Reading the interface between a minibinder and a GAF domain

The target is a GAF domain-containing protein, or possibly one domain of it, with this sequence: MVDKSQLLDELRLAVGSVPDYARTLPDFYRGIVHKLVSKMDQQFSVCLYTASEANFTQAAFAGVAPCEEAVIPYGEGLHSIAAIRGEMIFEKKADKQYIIAPFYKGHHLIGLLSFQIPREFYEIGEDDLIFIQEVTNFIEANYKYYE

Its site combines a helix with neighbouring loops and strands. A helical minibinder of 74 residues is modelled against it, starting as: SRRLGKFLQFAYRYLPEGGREIYERAKENDEALIEGIEELARRIDEDPSISEEVKERAREKARKALKLLREYMQ

In silico complex, binder last:
């Protein structure tokens, strides 16, 4: 059984290594989502969406299947709620756990980091939510080097 | 943190100074956010210097945001 503290530390190192090889913003986004699933059960899905006025467009995906559609219209669903609140959402359903975390440039929403995690294989707790916030903080700190 | 949700970002373009207290309070909880959206939409609608096109967009965006938030809170 993998210790969660050790797993999250390994994920921090993996995510932190992405700027060592990513050369463009799309490469950076792809690197982030790939590293996030690299130590996880293959039943996880992680998507990164960029936000526009009308929709959320998938910029990167890793895991079992796309979390949602490639283009999600603004006006319905949890992605829209996260964007309206400007805060991370965590929703537990019967079989899956949804986490949607916004990231910003100043006051401007750049995108959403979106997780779908089966409850059977992994239970999300406080440490996981803290880690996800650290990932979005990392994206916000590194975004400028790819502009 | 000074993270503005989507409707508030739209409203800020037209009422940056006039909405300052609302933007700060709206970050406290969902009820304050709802109240802020309602008040900002009203102020935009009542401002004679704002075009009717912008007022219609504000009404549409506010309706959409409020519907989503209220359904989510149930």
């Amino acid at each position: 059984m993998v210790d969660k503290s050790q797993l999250l530390d390994e994920l921090r190192l993996a995510v932190g290594s992405v700027p060592d090889y990513a050369r463009t913003l799309p490469d950076f986004y792809r690197g982030i989502v790939h590293k996030l699933v690299s130590k996880m059960d293959q039943q996880f899905s992680v998507c990164l969406y960029t936000a526009s006025e009308a929709n959320f467009t998938q910029a990167a995906f890793a895991g079992v299947a796309p979390c949602e559609e490639a283009v999600i219209p603004y006006g319905e669903g949890l992605h829209s709620i996260a964007a309206i609140r400007g805060e991370m959402i965590f929703e537990k359903k019967a079989d899956k756990q949804y986490i949607i975390a916004p990231f910003y440039k100043g006051h401007h929403l750049i995108g959403l980091l979106s997780f779908q995690i089966p409850r059977e294989f992994y239970e999300i707790g406080e440490d996981d939510l803290i880690f996800i916030q650290e990932v979005t903080n990392f994206i916000e700190a590194n975004y400028k080097y790819y502009e | 943190s000074r993270r503005l949700g989507k409707f508030l970002q739209f409203a800020y373009r037209y009422l940056p100074e006039g909405g300052r207290e609302i933007y700060e309070r709206a970050k406290e909880n969902d009820e304050a956010l709802i109240e802020g959206i309602e008040e900002l939409a009203r102020r935009i609608d009542e401002d004679p210097s704002i075009s009717e096109e912008v007022k219609e967009r504000a009404r549409e965006k506010a309706r959409k945001a409020l519907k989503l938030l209220r359904e989510y809170m149930q």

The target helix presents S80, I81, A83, I84 and R85. Loops supply E53, Y74, G75, E76, G86 and H107, strands add F56, Y104, H108 and L109, and another helix contributes E140.

Every structure and every effect on binding here is a computer's estimate, and nothing has been measured. Each step makes a mutation in the incumbent, the best binder design so far, and is compared with it.

What happens with L68→K, which puts a positive charge in the binder's fourth helix?

Prediction: The variant is a far poorer predicted binder. L68 rests against target G75, E76 and I84, whereas the lysine variant cannot be placed reliably. Losing hydrophobic cover for I84 probably outweighs any attraction to E76.

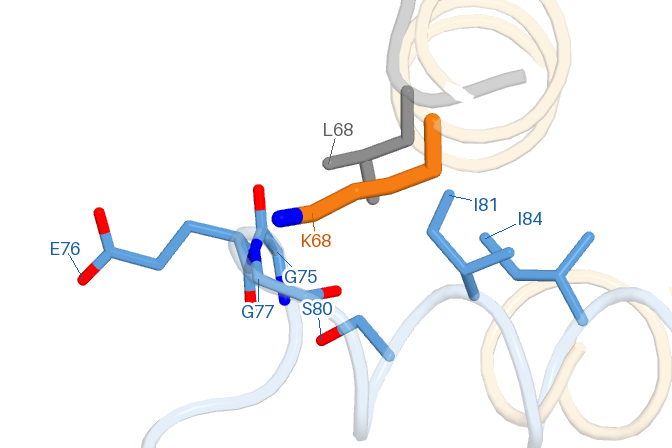
L68→K is overlaid on the earlier pose near target G75, E76 and I84, with the old side chain gray, the new one orange and target residues blue. These views use one predicted model apiece and draw its polar contacts as dashes; only those that persist from model to model count as bonds in the text.

How does Y72→I fare, one turn further along that helix?

Prediction: It is predicted to bind far worse. The tyrosine touches target L78 and I81 and hydrogen-bonds to E91. Isoleucine has neither the ring nor the hydroxyl, and no dependable complex emerges to show which loss matters.

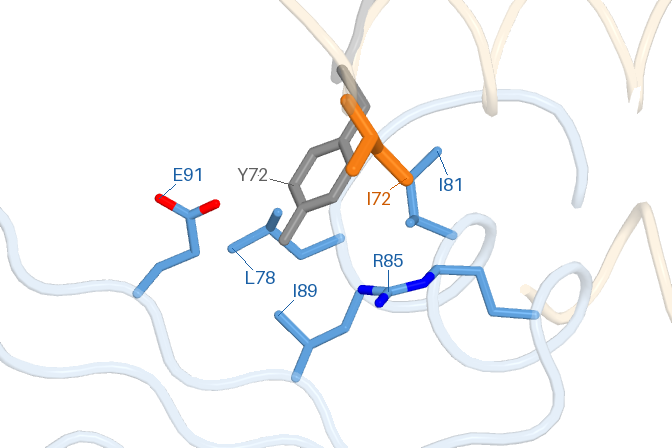
Y72→I is overlaid on the earlier pose beside target L78, I81 and E91.

What does D30→S do in the binder's third helix?

Prediction: It makes a much poorer predicted binder. D30 forms a salt bridge with target R85, which neutral serine cannot reproduce. The binder's placement becomes uncertain, suggesting that this charge pair helps position it.

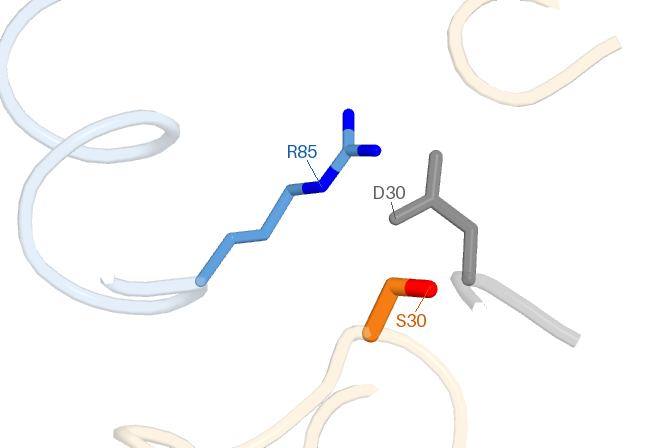
D30→S is shown with target R85.

And Y72→V, a small branched side chain in the fourth helix?

Prediction: This variant is predicted to bind far worse. Valine cannot make the tyrosine's hydrogen bond to target E91 and offers less surface to L78 and I81. As with isoleucine, the arrangement of the complex is unresolved.

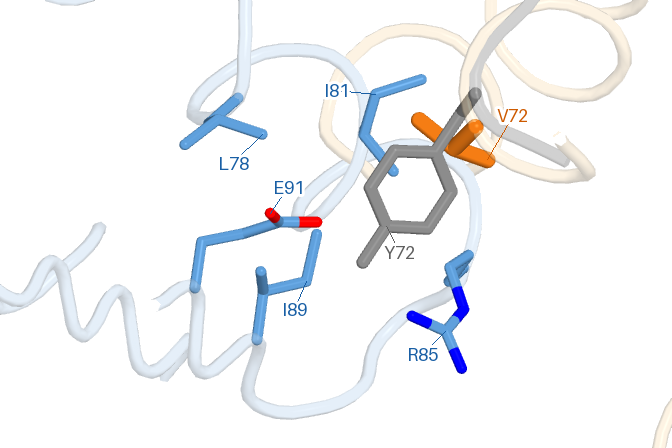
Y72→V is overlaid on the earlier pose near target L78, I81 and E91.

What follows from K61→L, which removes a charge from the fourth helix?

Prediction: The design is predicted to bind better and becomes the incumbent. The lysine's salt bridge with target E53 gives way to leucine lying against target Y74, while binder Y72 loses touch with target L78. Nonpolar contact with the aromatic ring appears to be worth more here than the charge pair.

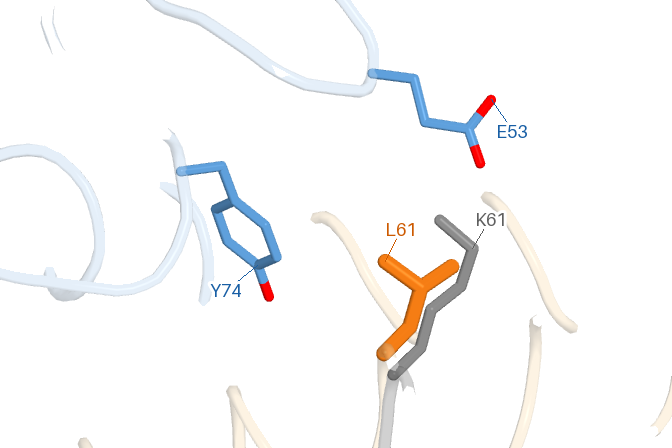
K61→L is shown with target E53 and Y74.

With L61 in place, how does A65→W fare in the same helix?

Prediction: It is a poorer predicted binder. Alanine touches target I84, and tryptophan extends to Y74 and S80 as well. Binder I37 also meets target I84, and binder L68 meets S80. However, binder L61 and K64 both lose their contact with target Y74, so the large ring may displace more useful interactions than it adds.

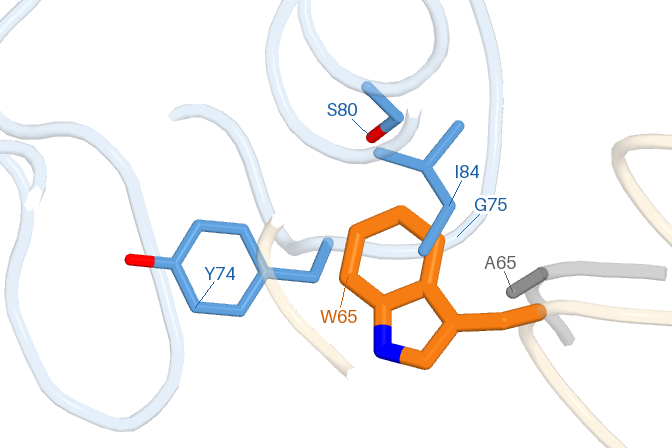
A65→W is shown among target Y74, S80 and I84.

What comes of Q9→N, which shortens an amide side chain in the first helix?

Prediction: The variant is predicted to bind worse. Glutamine leans on target H108, whereas asparagine contacts H107 and hydrogen-bonds to its backbone. Binder R3 also stops nestling against target G86. The longer reach of glutamine seems to suit this edge of the site, despite the new hydrogen bond.

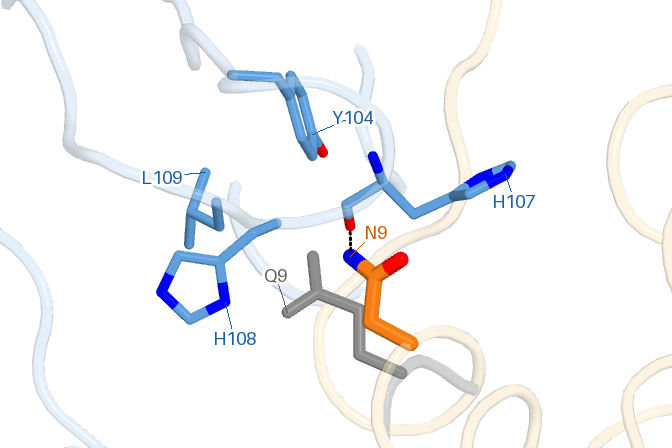
Q9→N is shown near target H107, H108 and L109.

How about Y72→T, a small polar residue in the fourth helix?

Prediction: This is a better predicted binder, and T72 joins L61 in the incumbent. Threonine keeps the contact with target I81 but gives up those with R85 and E91. Binder L61 gains target E53, binder L68 trades target G75 for S80, and binder R3 loses a hydrogen bond to the target G106 backbone.

The contacts do not explain why threonine differs from isoleucine and valine. Its hydroxyl may suit a partly exposed position, but those variants also lacked L61, so the comparison is imperfect.

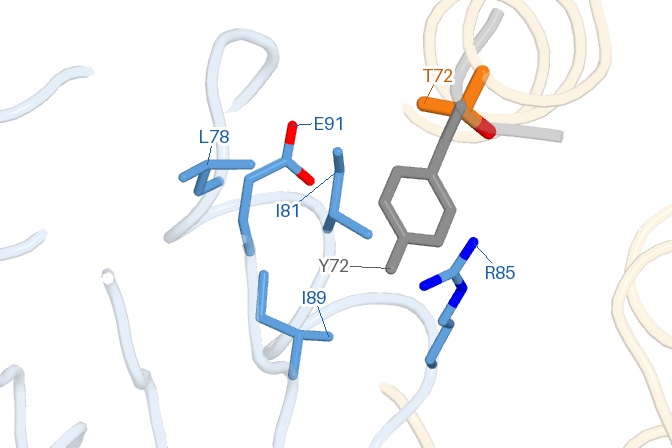
Y72→T is shown with target I81, R85 and E91.

What happens when R3→K exchanges one positive residue for another in the binder's opening loop?

Prediction: The design is predicted to bind far worse. Lysine retains the backbone hydrogen bond with target G86 and the contact with Y104, but lacks arginine's close fit against G86 and its salt bridge with E140. Binder L4 loses its backbone hydrogen bond to target Y104, and binder Y12 leaves target H107. Arginine's reach and broad guanidinium group probably matter as well as its charge.

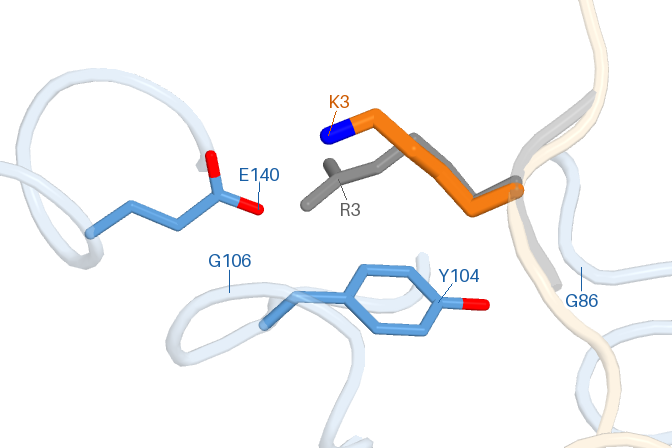
R3→K is shown with target G86, Y104 and E140.

What about reversing that charge with R3→E?

Prediction: The result is a far poorer predicted binder, with no trustworthy placement on the target. Where arginine pairs with target E140, glutamate would bring a like charge, a plausible source of repulsion.

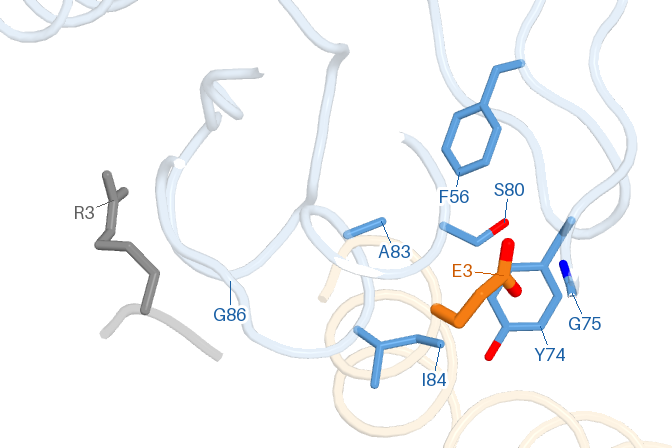
R3→E is overlaid on the earlier pose, with target A83, I84 and G86 among the residues drawn.

How does L61→K, restoring the original lysine, fare alongside T72?

Prediction: It is predicted to bind much worse. Leucine contacts target E53 and Y74, and its backbone hydrogen-bonds to Y74. Lysine exchanges these for the salt bridge with E53. Binder K6 loses its hold on E53, although binder Q9 gains target H107. Both directions of this swap thus favor leucine, probably through its fit against Y74.

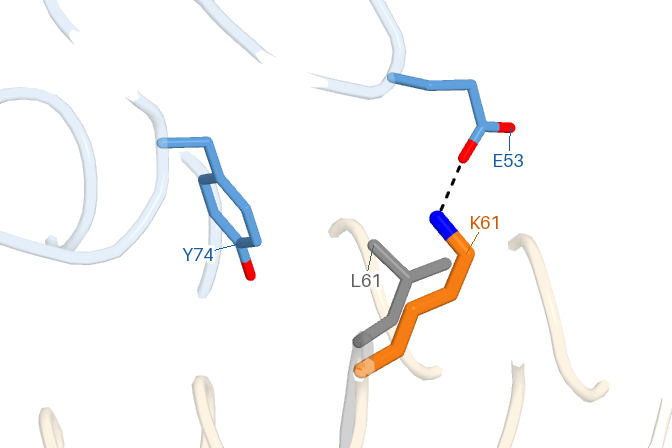
L61→K is shown beside target E53 and Y74.

What does the modest enlargement A65→V do in the fourth helix?

Prediction: It yields a much poorer predicted binder. Alanine sits against target I84, and with valine the complex has no reliable geometry. Together with the tryptophan result, this suggests limited room, though valine's weaker preference for helices may contribute.

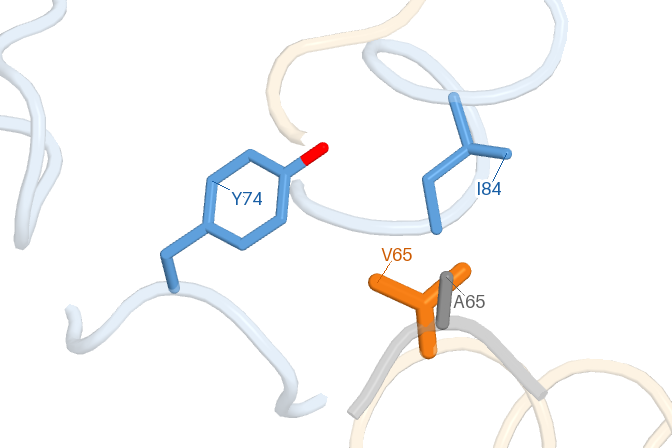
A65→V is shown with target Y74 and I84.

Next door, what is the effect of K64→F?

Prediction: The variant is predicted to bind far worse. Lysine lies along target Y74 and G75, while the phenylalanine variant's contacts cannot be assigned with confidence. A lysine has a flexible hydrocarbon stem, and a rigid ring may be unable to follow the same surface.

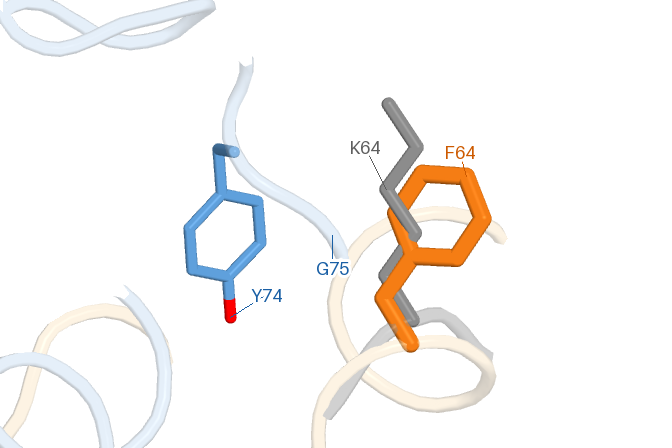
K64→F is shown against target Y74 and G75.

What happens with G5→W in the opening loop?

Prediction: It is a far poorer predicted binder. Glycine only grazes target A83, I84, R85, G86 and Y104, and adding tryptophan leaves the docking uncertain. Light contact at a glycine need not mean that there is space to fill.

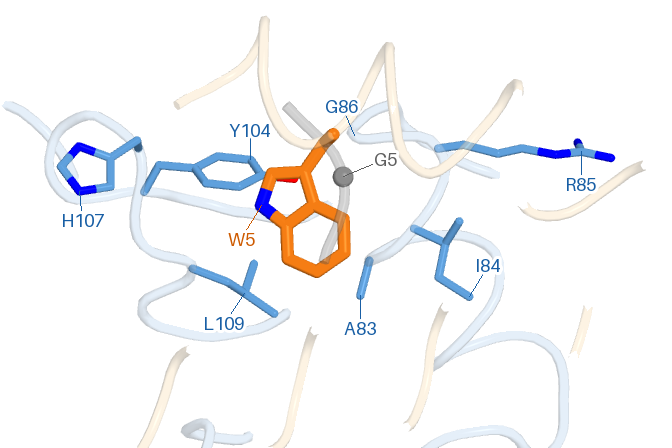
G5→W is shown among target A83, I84, R85, G86 and Y104.

How does G5→Y, a different aromatic residue, compare with the incumbent?

Prediction: It too is predicted to bind far worse, and glycine's close approach gives way to an ill-defined complex. Either ring may crowd the target, or the loop may need a backbone shape that glycine adopts more easily.

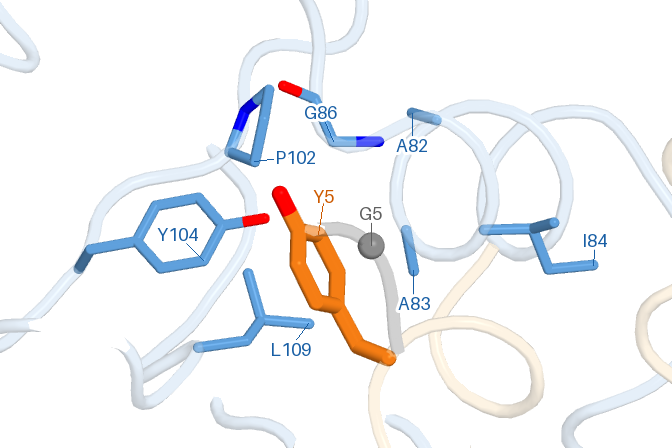
G5→Y is overlaid on the earlier pose near target A83, I84, G86 and Y104.

What does R3→F do in the same loop?

Prediction: The design is a much poorer predicted binder, and no convincing arrangement is found. Phenylalanine could in principle lie against target Y104 as arginine does, but it cannot pair with E140. Loss of that salt bridge is a plausible thread through the lysine, glutamate and phenylalanine results.

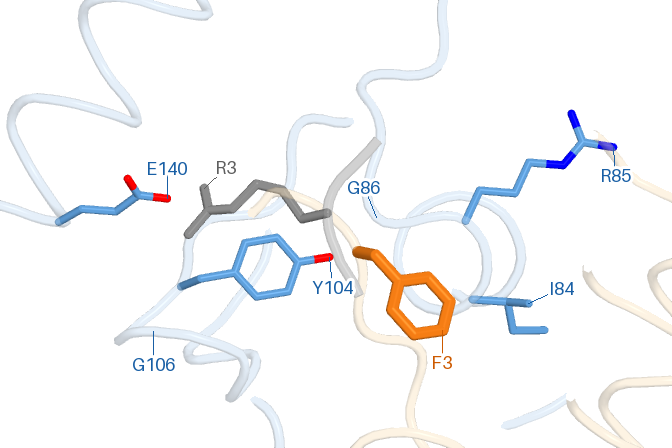
R3→F is shown near target G86, Y104 and E140.

What follows from K6→M, an uncharged side chain of similar length in the first helix?

Prediction: It is predicted to bind better and is carried forward. Lysine's hydrogen bonds to the backbone of target S52 and E53 disappear. Methionine keeps the contacts with target E53, Y74 and A83, including the backbone hydrogen bond with A83, and adds F56 and L109. These nonpolar neighbours probably welcome methionine more than a charged amine. Elsewhere, binder Q9 gains a hydrogen bond to target H108 and binder R13 a salt bridge with target E53, while binder L61 and L68 lose target E53 and I84, respectively.

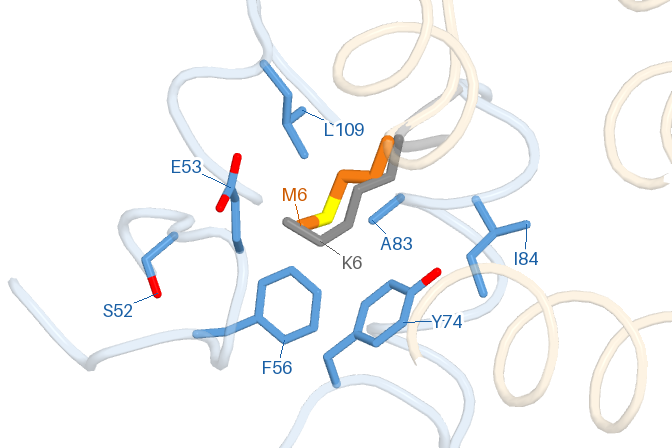
K6→M is shown with target E53, F56, Y74, A83 and L109.

The best design overall carries K6→M + K61→L + Y72→T. It is predicted to bind far better than the start, and its interface is modelled with confidence. Its sequence is: SRRLGMFLQFAYRYLPEGGREIYERAKENDEALIEGIEELARRIDEDPSISEEVKERARELARKALKLLRETMQ

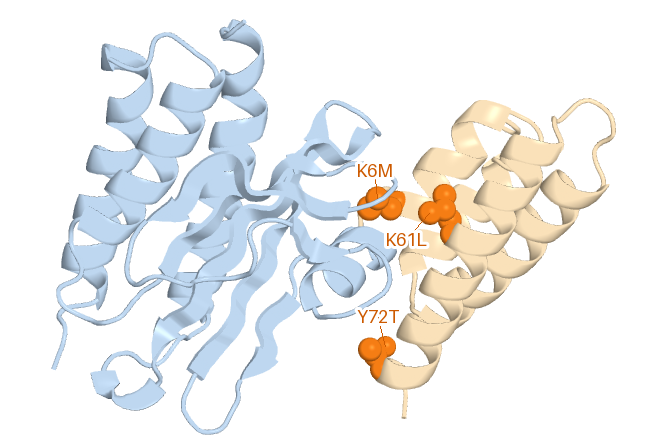
The whole final complex shows the target in pale blue and the binder in pale orange, with the side chains from K6→M + K61→L + Y72→T as orange spheres.

The predictions favor a well-fitted nonpolar centre. Binder M6 reaches target F56, Y74, A83 and L109, while binder L61 and the stem of K64 cover target Y74. Binder L33, a small A65 and L69 surround target I84, and binder L68 lies over target E76, S80 and I81. Threonine is favored at binder position 72, although it has no clear contact in the final complex.

Around that centre, the predictions favor polar side chains with suitable charge and reach: binder R3 for target E140, D30 for target R85 and Q9 for target H108. Binder R13 and R57 also pair with target E53, and binder R2 with target E87, though no mutation tests them. The predictions argue against replacing binder R3 even with lysine, neutralizing D30, shortening Q9, enlarging A65, placing lysine at 61 or 68, and adding aromatic rings at 5 or 64. Isoleucine and valine at 72 are also disfavored, at least in the starting design.